# Mutating a nanobody against ribosomal protein L29

The target was the 50S ribosomal protein L29 from Streptomyces: MKILSLPMPSAIDSTEQDQEPTAAELNAIAAETPLIEAEVELLDVRIALMDRTPSELDKRRLRKALHRVLTARAALANRAVSGEAA

The starting nanobody, numbered sequentially along its chain, was: QVQLQESGGGLVQPGGSLRLSCAASGSLSDFNAMGWYRQAPGKQRELVAAILSSGVARYADSVKGRFTISRDNAKNTVYLQMNSLKPEDTAVYYCTAFDFFTLEEYWGQGTQVTVSS

Co-folded model of the target and the binder:
Amino acid sequence: MKILSLPMPSAIDSTEQDQEPTAAELNAIAAETPLIEAEVELLDVRIALMDRTPSELDKRRLRKALHRVLTARAALANRAVSGEAA
Amino acid sequence: QVQLQESGGGLVQPGGSLRLSCAASGSLSDFNAMGWYRQAPGKQRELVAAILSSGVARYADSVKGRFTISRDNAKNTVYLQMNSLKPEDTAVYYCTAFDFFTLEEYWGQGTQVTVSS
């Protein structure tokens, strides 16, 4: 039995699915969490630095936060390439 | 070589709504932050909202629940939907953009928002 690829109910309203998340859905959420956390930190660092002219130390802080985002993106992309959907 | 063009400011009554837009032209990379700051006369500029190209966003506490930032990455355009406006929201609103690859910061020339009865 194959399941037709319809617009996913989670794309409409994930809180209205009225069913438990699958293991694949839980794995996808867990895999994205490090990226989301790194992006939140990057934005917070950027906002903190907007109140002043950035020094060279400030630029290093920003590049470090950027590196963490890029590292998390690469990890997520590597999981997708290896067939680990979640 | 990035220029920011703001639009949507104006005069509105308390409780009203406005939508600001800011389009970036030029060589802004696709990994950037865009956002809005505001400055009222005699006050320091303050964050209103900021958003990454990924969609991660932050809001000042004073506008949370009333303002919504969004973006269209294909157009390099950021929007600020401002609802339930109050006289204390009166300020010049500046669009900003930051390119995470070049580490360059850009500012618009500002658009006036006035909330007055």

Every structure here was predicted, and every verdict on binding came from scoring those modelled interfaces, with nothing measured.

## Step 1: R58N

We began in CDR2 with R58N, which scored below the starting design, our initial template. The binder's Arg58 had lain against the target's Leu43 and Ile47 and formed a salt bridge with Asp44. The mutant could not be placed reliably, but a short, polar asparagine plausibly offered too little to that greasy patch.

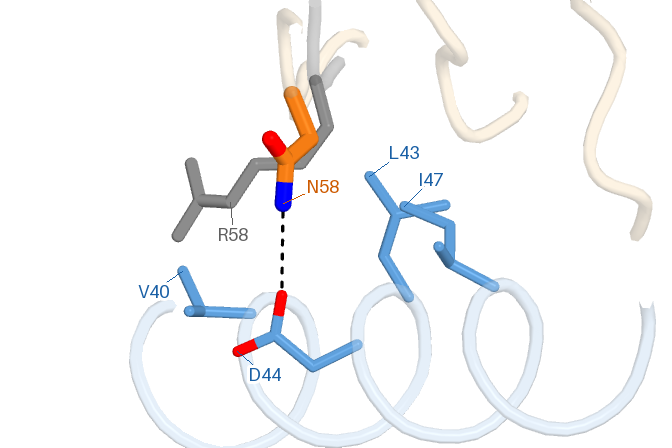
R58N, with the old side chain in gray, the new one in orange, and target residues Val40, Leu43, Asp44 and Ile47 in blue. The close-ups each come from a single predicted structure, whose polar contacts are dashed; a bond that most other predictions lack is treated as absent in the text.

## Step 2: A50T

A50T, also in CDR2, scored about level with the template. Alanine had touched the target's Ile47, and threonine reached Leu43 as well, while the binder's Phe100 picked up target Leu62. There was apparently room for a slightly larger side chain but no reward for it, so Ala50 stayed.

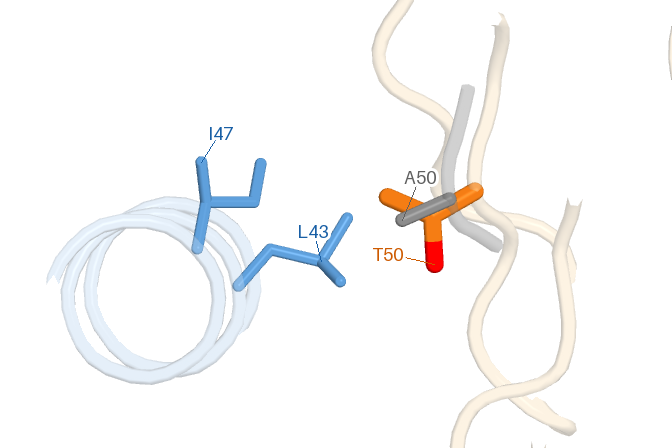
A50T beside the target's Leu43 and Ile47.

## Step 3: F100V

In CDR3, F100V gave a poorer predicted binder. The phenylalanine ring had rested on the target's Leu42 and Leu66, and without it the complex became uncertain. Valine is hydrophobic too, so what it lacked was probably the reach and breadth to cover those leucines.

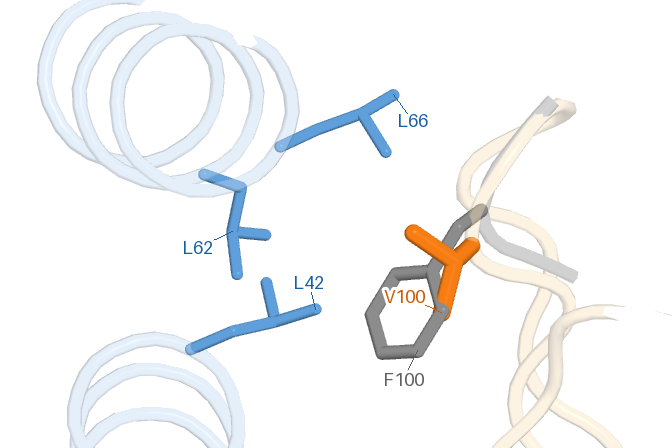
F100V with target residues Leu42, Leu62 and Leu66.

## Step 4: S54W

Back in CDR2, S54W scored below the template. Serine had made a hydrogen bond to the target's Glu39. No dependable arrangement emerged for the mutant, perhaps because a bulky indole could not stand in for a small hydroxyl group. We kept Ser54.

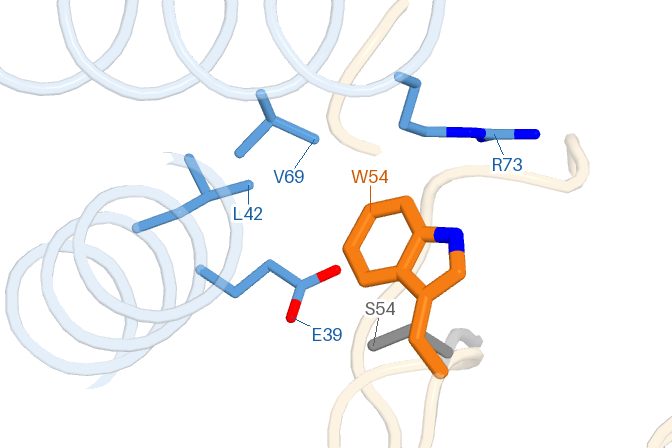
S54W with the target's Glu39, Leu42, Val69 and Arg73.

## Step 5: L103F

L103F, in CDR3, produced a better predicted binder. Leucine had only grazed the target's Arg63, whereas phenylalanine settled against both Arg63 and Leu62. A broad ring can cover a leucine and the carbon stem of an arginine together, which may explain the gain. This became the template.

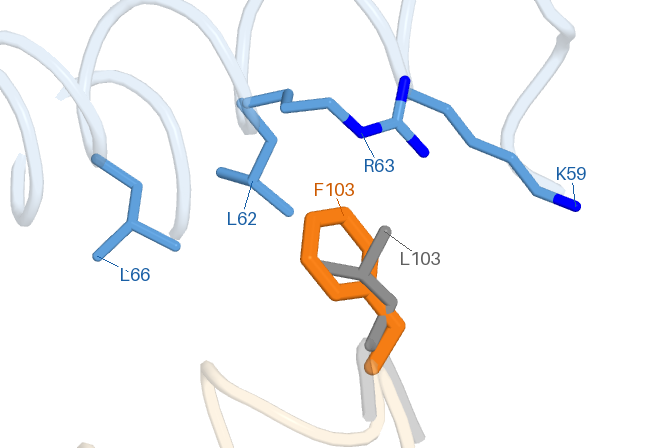
L103F among target residues Lys59, Leu62, Arg63 and Leu66.

## Step 6: F31I and L52F

Together, F31I in CDR1 and L52F in CDR2 scored far below the template. Phe31 had spread across the target's Leu42, Leu66, Val69, Leu70 and Arg73, while Leu52 sat against Glu39 and Leu43. The pair left no trustworthy model of the complex. A ring at 52 may have crowded the target helix, but we could not separate the two effects.

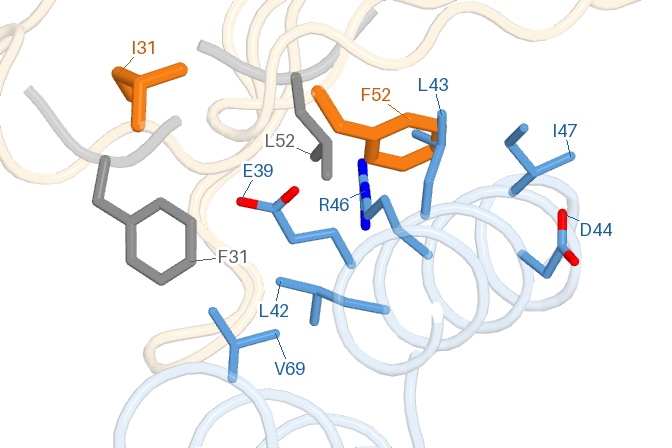
F31I and L52F laid onto the earlier design's pose, with the target's Glu39, Leu42, Leu43, Asp44, Arg46, Ile47 and Val69.

## Step 7: L52M and F98D

Pairing L52M with the CDR3 mutation F98D made a poorer predicted binder. Methionine kept leucine's partners on the target, Glu39 and Leu43. Phe98 had touched target Arg46 and Leu62; aspartate formed a salt bridge with the arginine but let go of the leucine. Elsewhere, the binder's Arg58 gained target Val40, and its Ala50 lost target Ile47. The new charge pair may have been a poor trade for hydrophobic cover, though methionine could also have contributed.

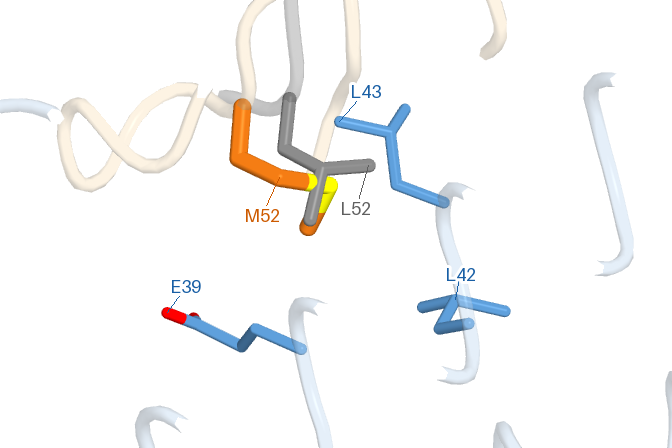
L52M next to target residues Glu39, Leu42 and Leu43.

## Step 8: F31V

F31V, on its own, scored above the template and replaced it. Of the broad target patch under Phe31, valine retained only Leu66, so we had to look at the neighbors. The binder's Asp30 now formed a salt bridge with target Arg73, its Phe100 reached Leu62, and its Phe101 reached Leu66, although its Thr96 lost target Met50. Removing the ring seems to have let the surrounding loops settle more favorably.

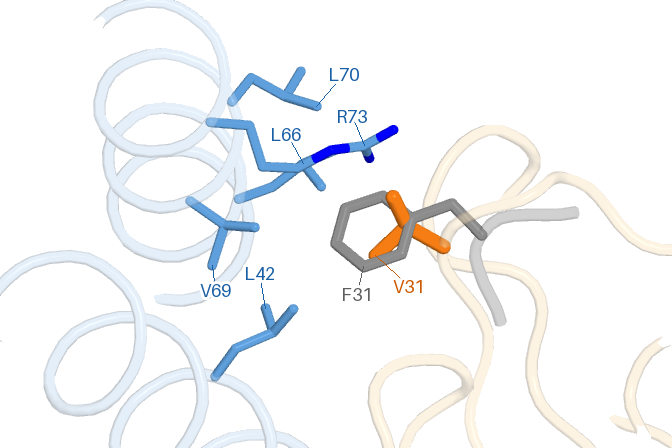
F31V with the target's Leu42, Leu66, Val69, Leu70 and Arg73.

## Step 9: R58H and F103L

R58H came with F103L, a return to the original leucine, and the result was a better predicted binder. Histidine held on to the target's Ile47 but gave up Leu43 and the salt bridge to Asp44. Leu103 kept target Leu62 and exchanged Arg63 for Lys59, while the binder's Ala50 lost target Ile47.

These contacts did not explain the gain, and neither mutation could take the credit alone. They did show that this design could manage without the Asp44 salt bridge. Both went into the template.

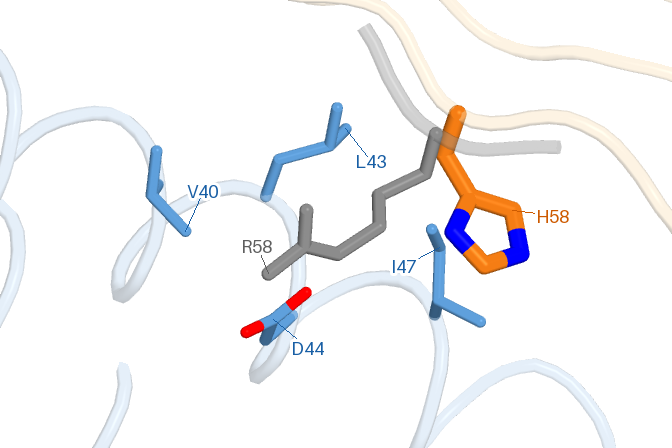
R58H alongside target residues Val40, Leu43, Asp44 and Ile47.

## Step 10: H58W

With H58W, the design scored far below the template. Histidine's compact ring had sat on the target's Ile47, and with tryptophan the binder's placement became unreliable. Taken with asparagine, this suggested that position 58 needed enough surface to meet Ile47 but could not house a large, rigid double ring.

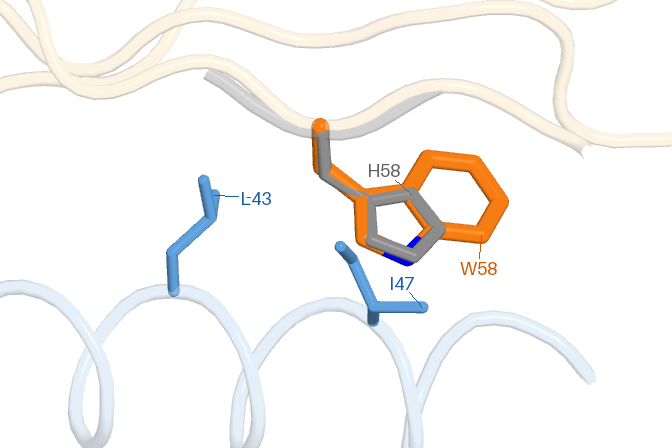
H58W laid onto the earlier design's pose, near the target's Leu43 and Ile47.

## Step 11: D30W and A57V

D30W in CDR1 and A57V in CDR2 left predicted binding essentially unchanged. Tryptophan lay against the target's Arg73 in place of aspartate's salt bridge, and valine, like alanine, merely brushed target Leu43. Aromatic rings often pair well with arginine, so one interaction may have substituted for another. The template stayed as it was.

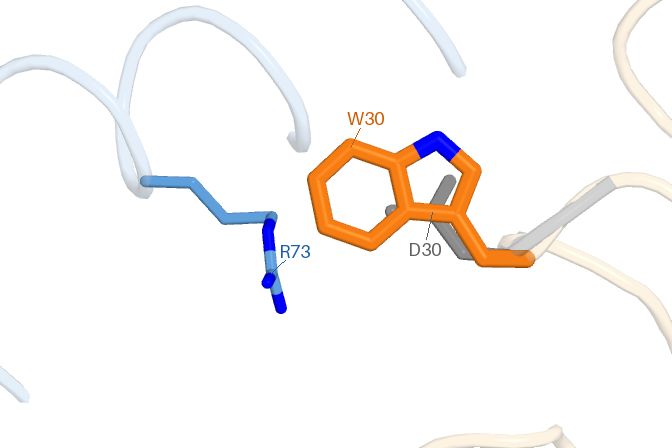
D30W beside the target's Arg73.

## Step 12: L52H and E105I

Combining L52H with E105I in CDR3 gave a much poorer predicted binder. Leu52 had met the target's Glu39 and Leu43, and Glu105 had lain along target Arg46 in a salt bridge. The mutant had no convincing binding mode. Histidine put a polar ring by a hydrophobic contact, and isoleucine removed a complementary charge; either or both could have been responsible.

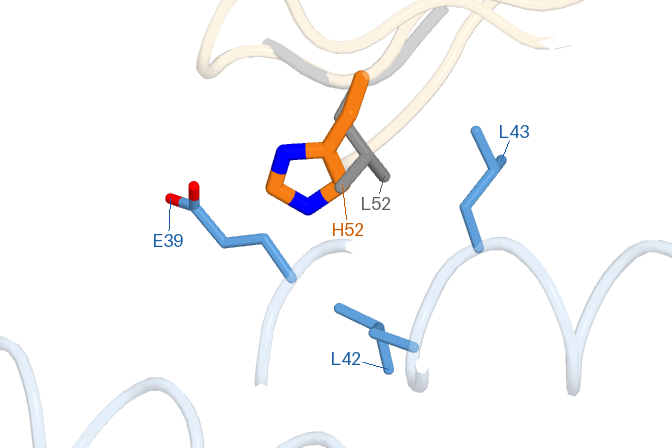
L52H laid onto the earlier design's pose, with target residues Glu39, Leu42 and Leu43.

## Step 13: A33I and F98Y

A33I in CDR1, together with F98Y, scored far below the template. Alanine had scarcely reached the target's Leu43, while isoleucine pressed against Leu43 and Arg46. Tyrosine kept phenylalanine's partners, target Arg46 and Leu62. The binder's His58 also gained target Leu43, and its Leu103 lost target Leu62. Crowding around Arg46 or a poorly accommodated hydroxyl was conceivable, but the contacts hardly accounted for so large a drop.

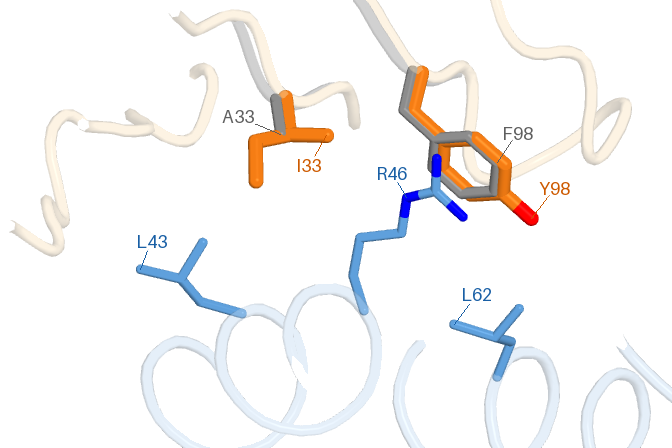
F98Y and A33I around the target's Leu43, Arg46 and Leu62.

## Step 14: S54N and L103V

The double mutant S54N and L103V was a much poorer predicted binder. Ser54 had supplied the hydrogen bond to the target's Glu39, and Leu103 had touched target Lys59 and Leu62. Asparagine might have disturbed that bond's geometry, and valine might have fallen short of its partners. With the modelled complex in doubt, we could not tell which mattered.

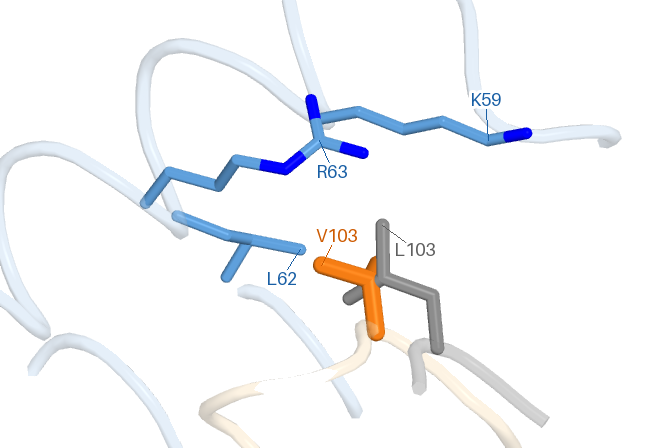
L103V with target residues Lys59, Leu62 and Arg63.

## Step 15: L52I

L52I scored below the template. Isoleucine touched the same target residues as leucine, Glu39 and Leu43, so the contacts alone gave no explanation. The two are isomers, but isoleucine branches closer to the backbone, which suggested that this site was sensitive to shape. Leu52 stayed.

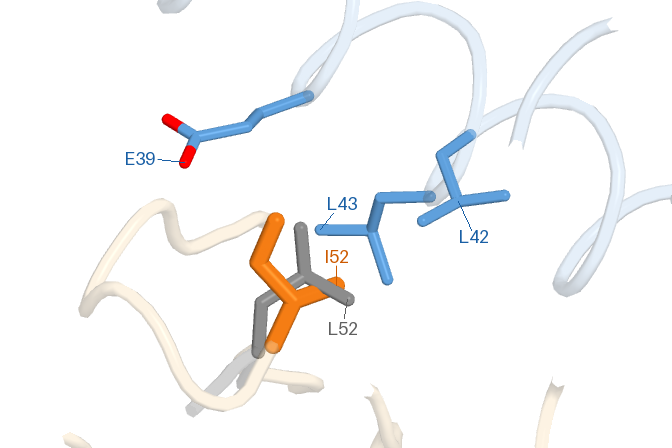
L52I against the target's Glu39, Leu42 and Leu43.

## Step 16: D30N

D30N yielded a much poorer predicted binder. Aspartate had formed the salt bridge with the target's Arg73, and its neutral counterpart left the binder without a credible placement. Recall that a design with tryptophan here had held level. Arg73 may accept either a negative charge or a broad aromatic face, and asparagine offered neither.

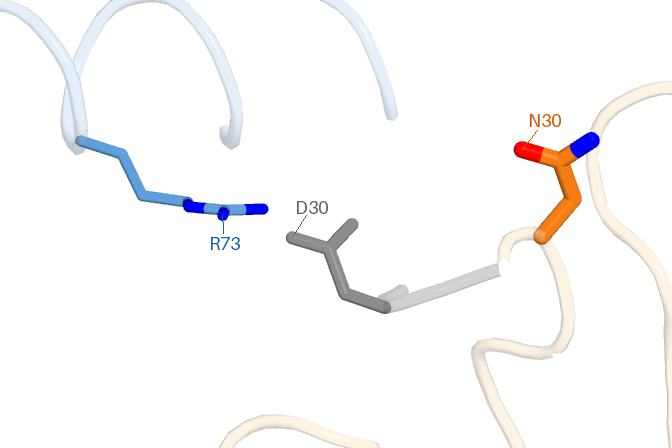
D30N laid onto the earlier design's pose, beside the target's Arg73.

## What the predictions favored

The best design was the template from step 9, a far better predicted binder than the start, with a confidently modelled interface. It carried just F31V and R58H, since position 103 had returned to leucine.

Its sequence was: QVQLQESGGGLVQPGGSLRLSCAASGSLSDVNAMGWYRQAPGKQRELVAAILSSGVAHYADSVKGRFTISRDNAKNTVYLQMNSLKPEDTAVYYCTAFDFFTLEEYWGQGTQVTVSS

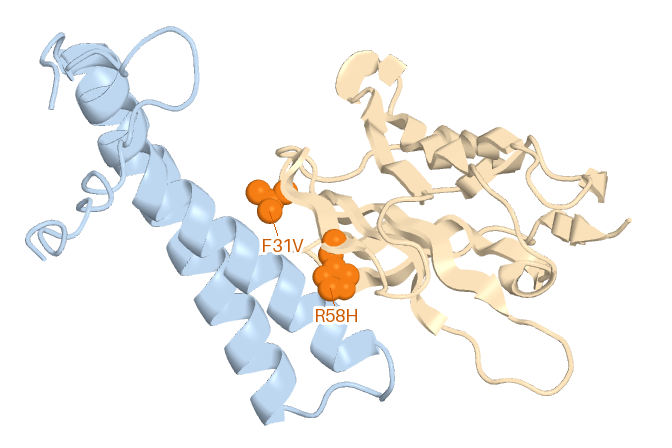
The whole final complex, with the target in pale blue, the binder in pale orange, and the side chains that differ from the start as orange spheres.

So what did this target want? The predictions favored hydrophobic cover for its helices. In CDR3, the binder's Phe98, Phe100, Phe101 and Leu103 between them covered target Leu42, Leu62, Leu66 and Leu70. On the framework side, the binder's Tyr37 and Leu47 met target Met50 and Ile47, though neither was varied.

Around that surface, the favored design had matched polar partners: the binder's Asp30 for target Arg73, its Ser54 for Glu39, and its Glu105 for Arg46, the last changed only in a pair. Elsewhere, fit appeared to count for more than bulk, with a small valine at binder position 31, leucine at 52, and a compact histidine at 58.

The predictions argued against tryptophan at 54 or 58, asparagine at 30 or 58, isoleucine at 52, and shrinking Phe100 to valine. Above all, they favored judging a side chain with its neighbors, because added contacts did not always raise predicted binding, and giving some up sometimes did.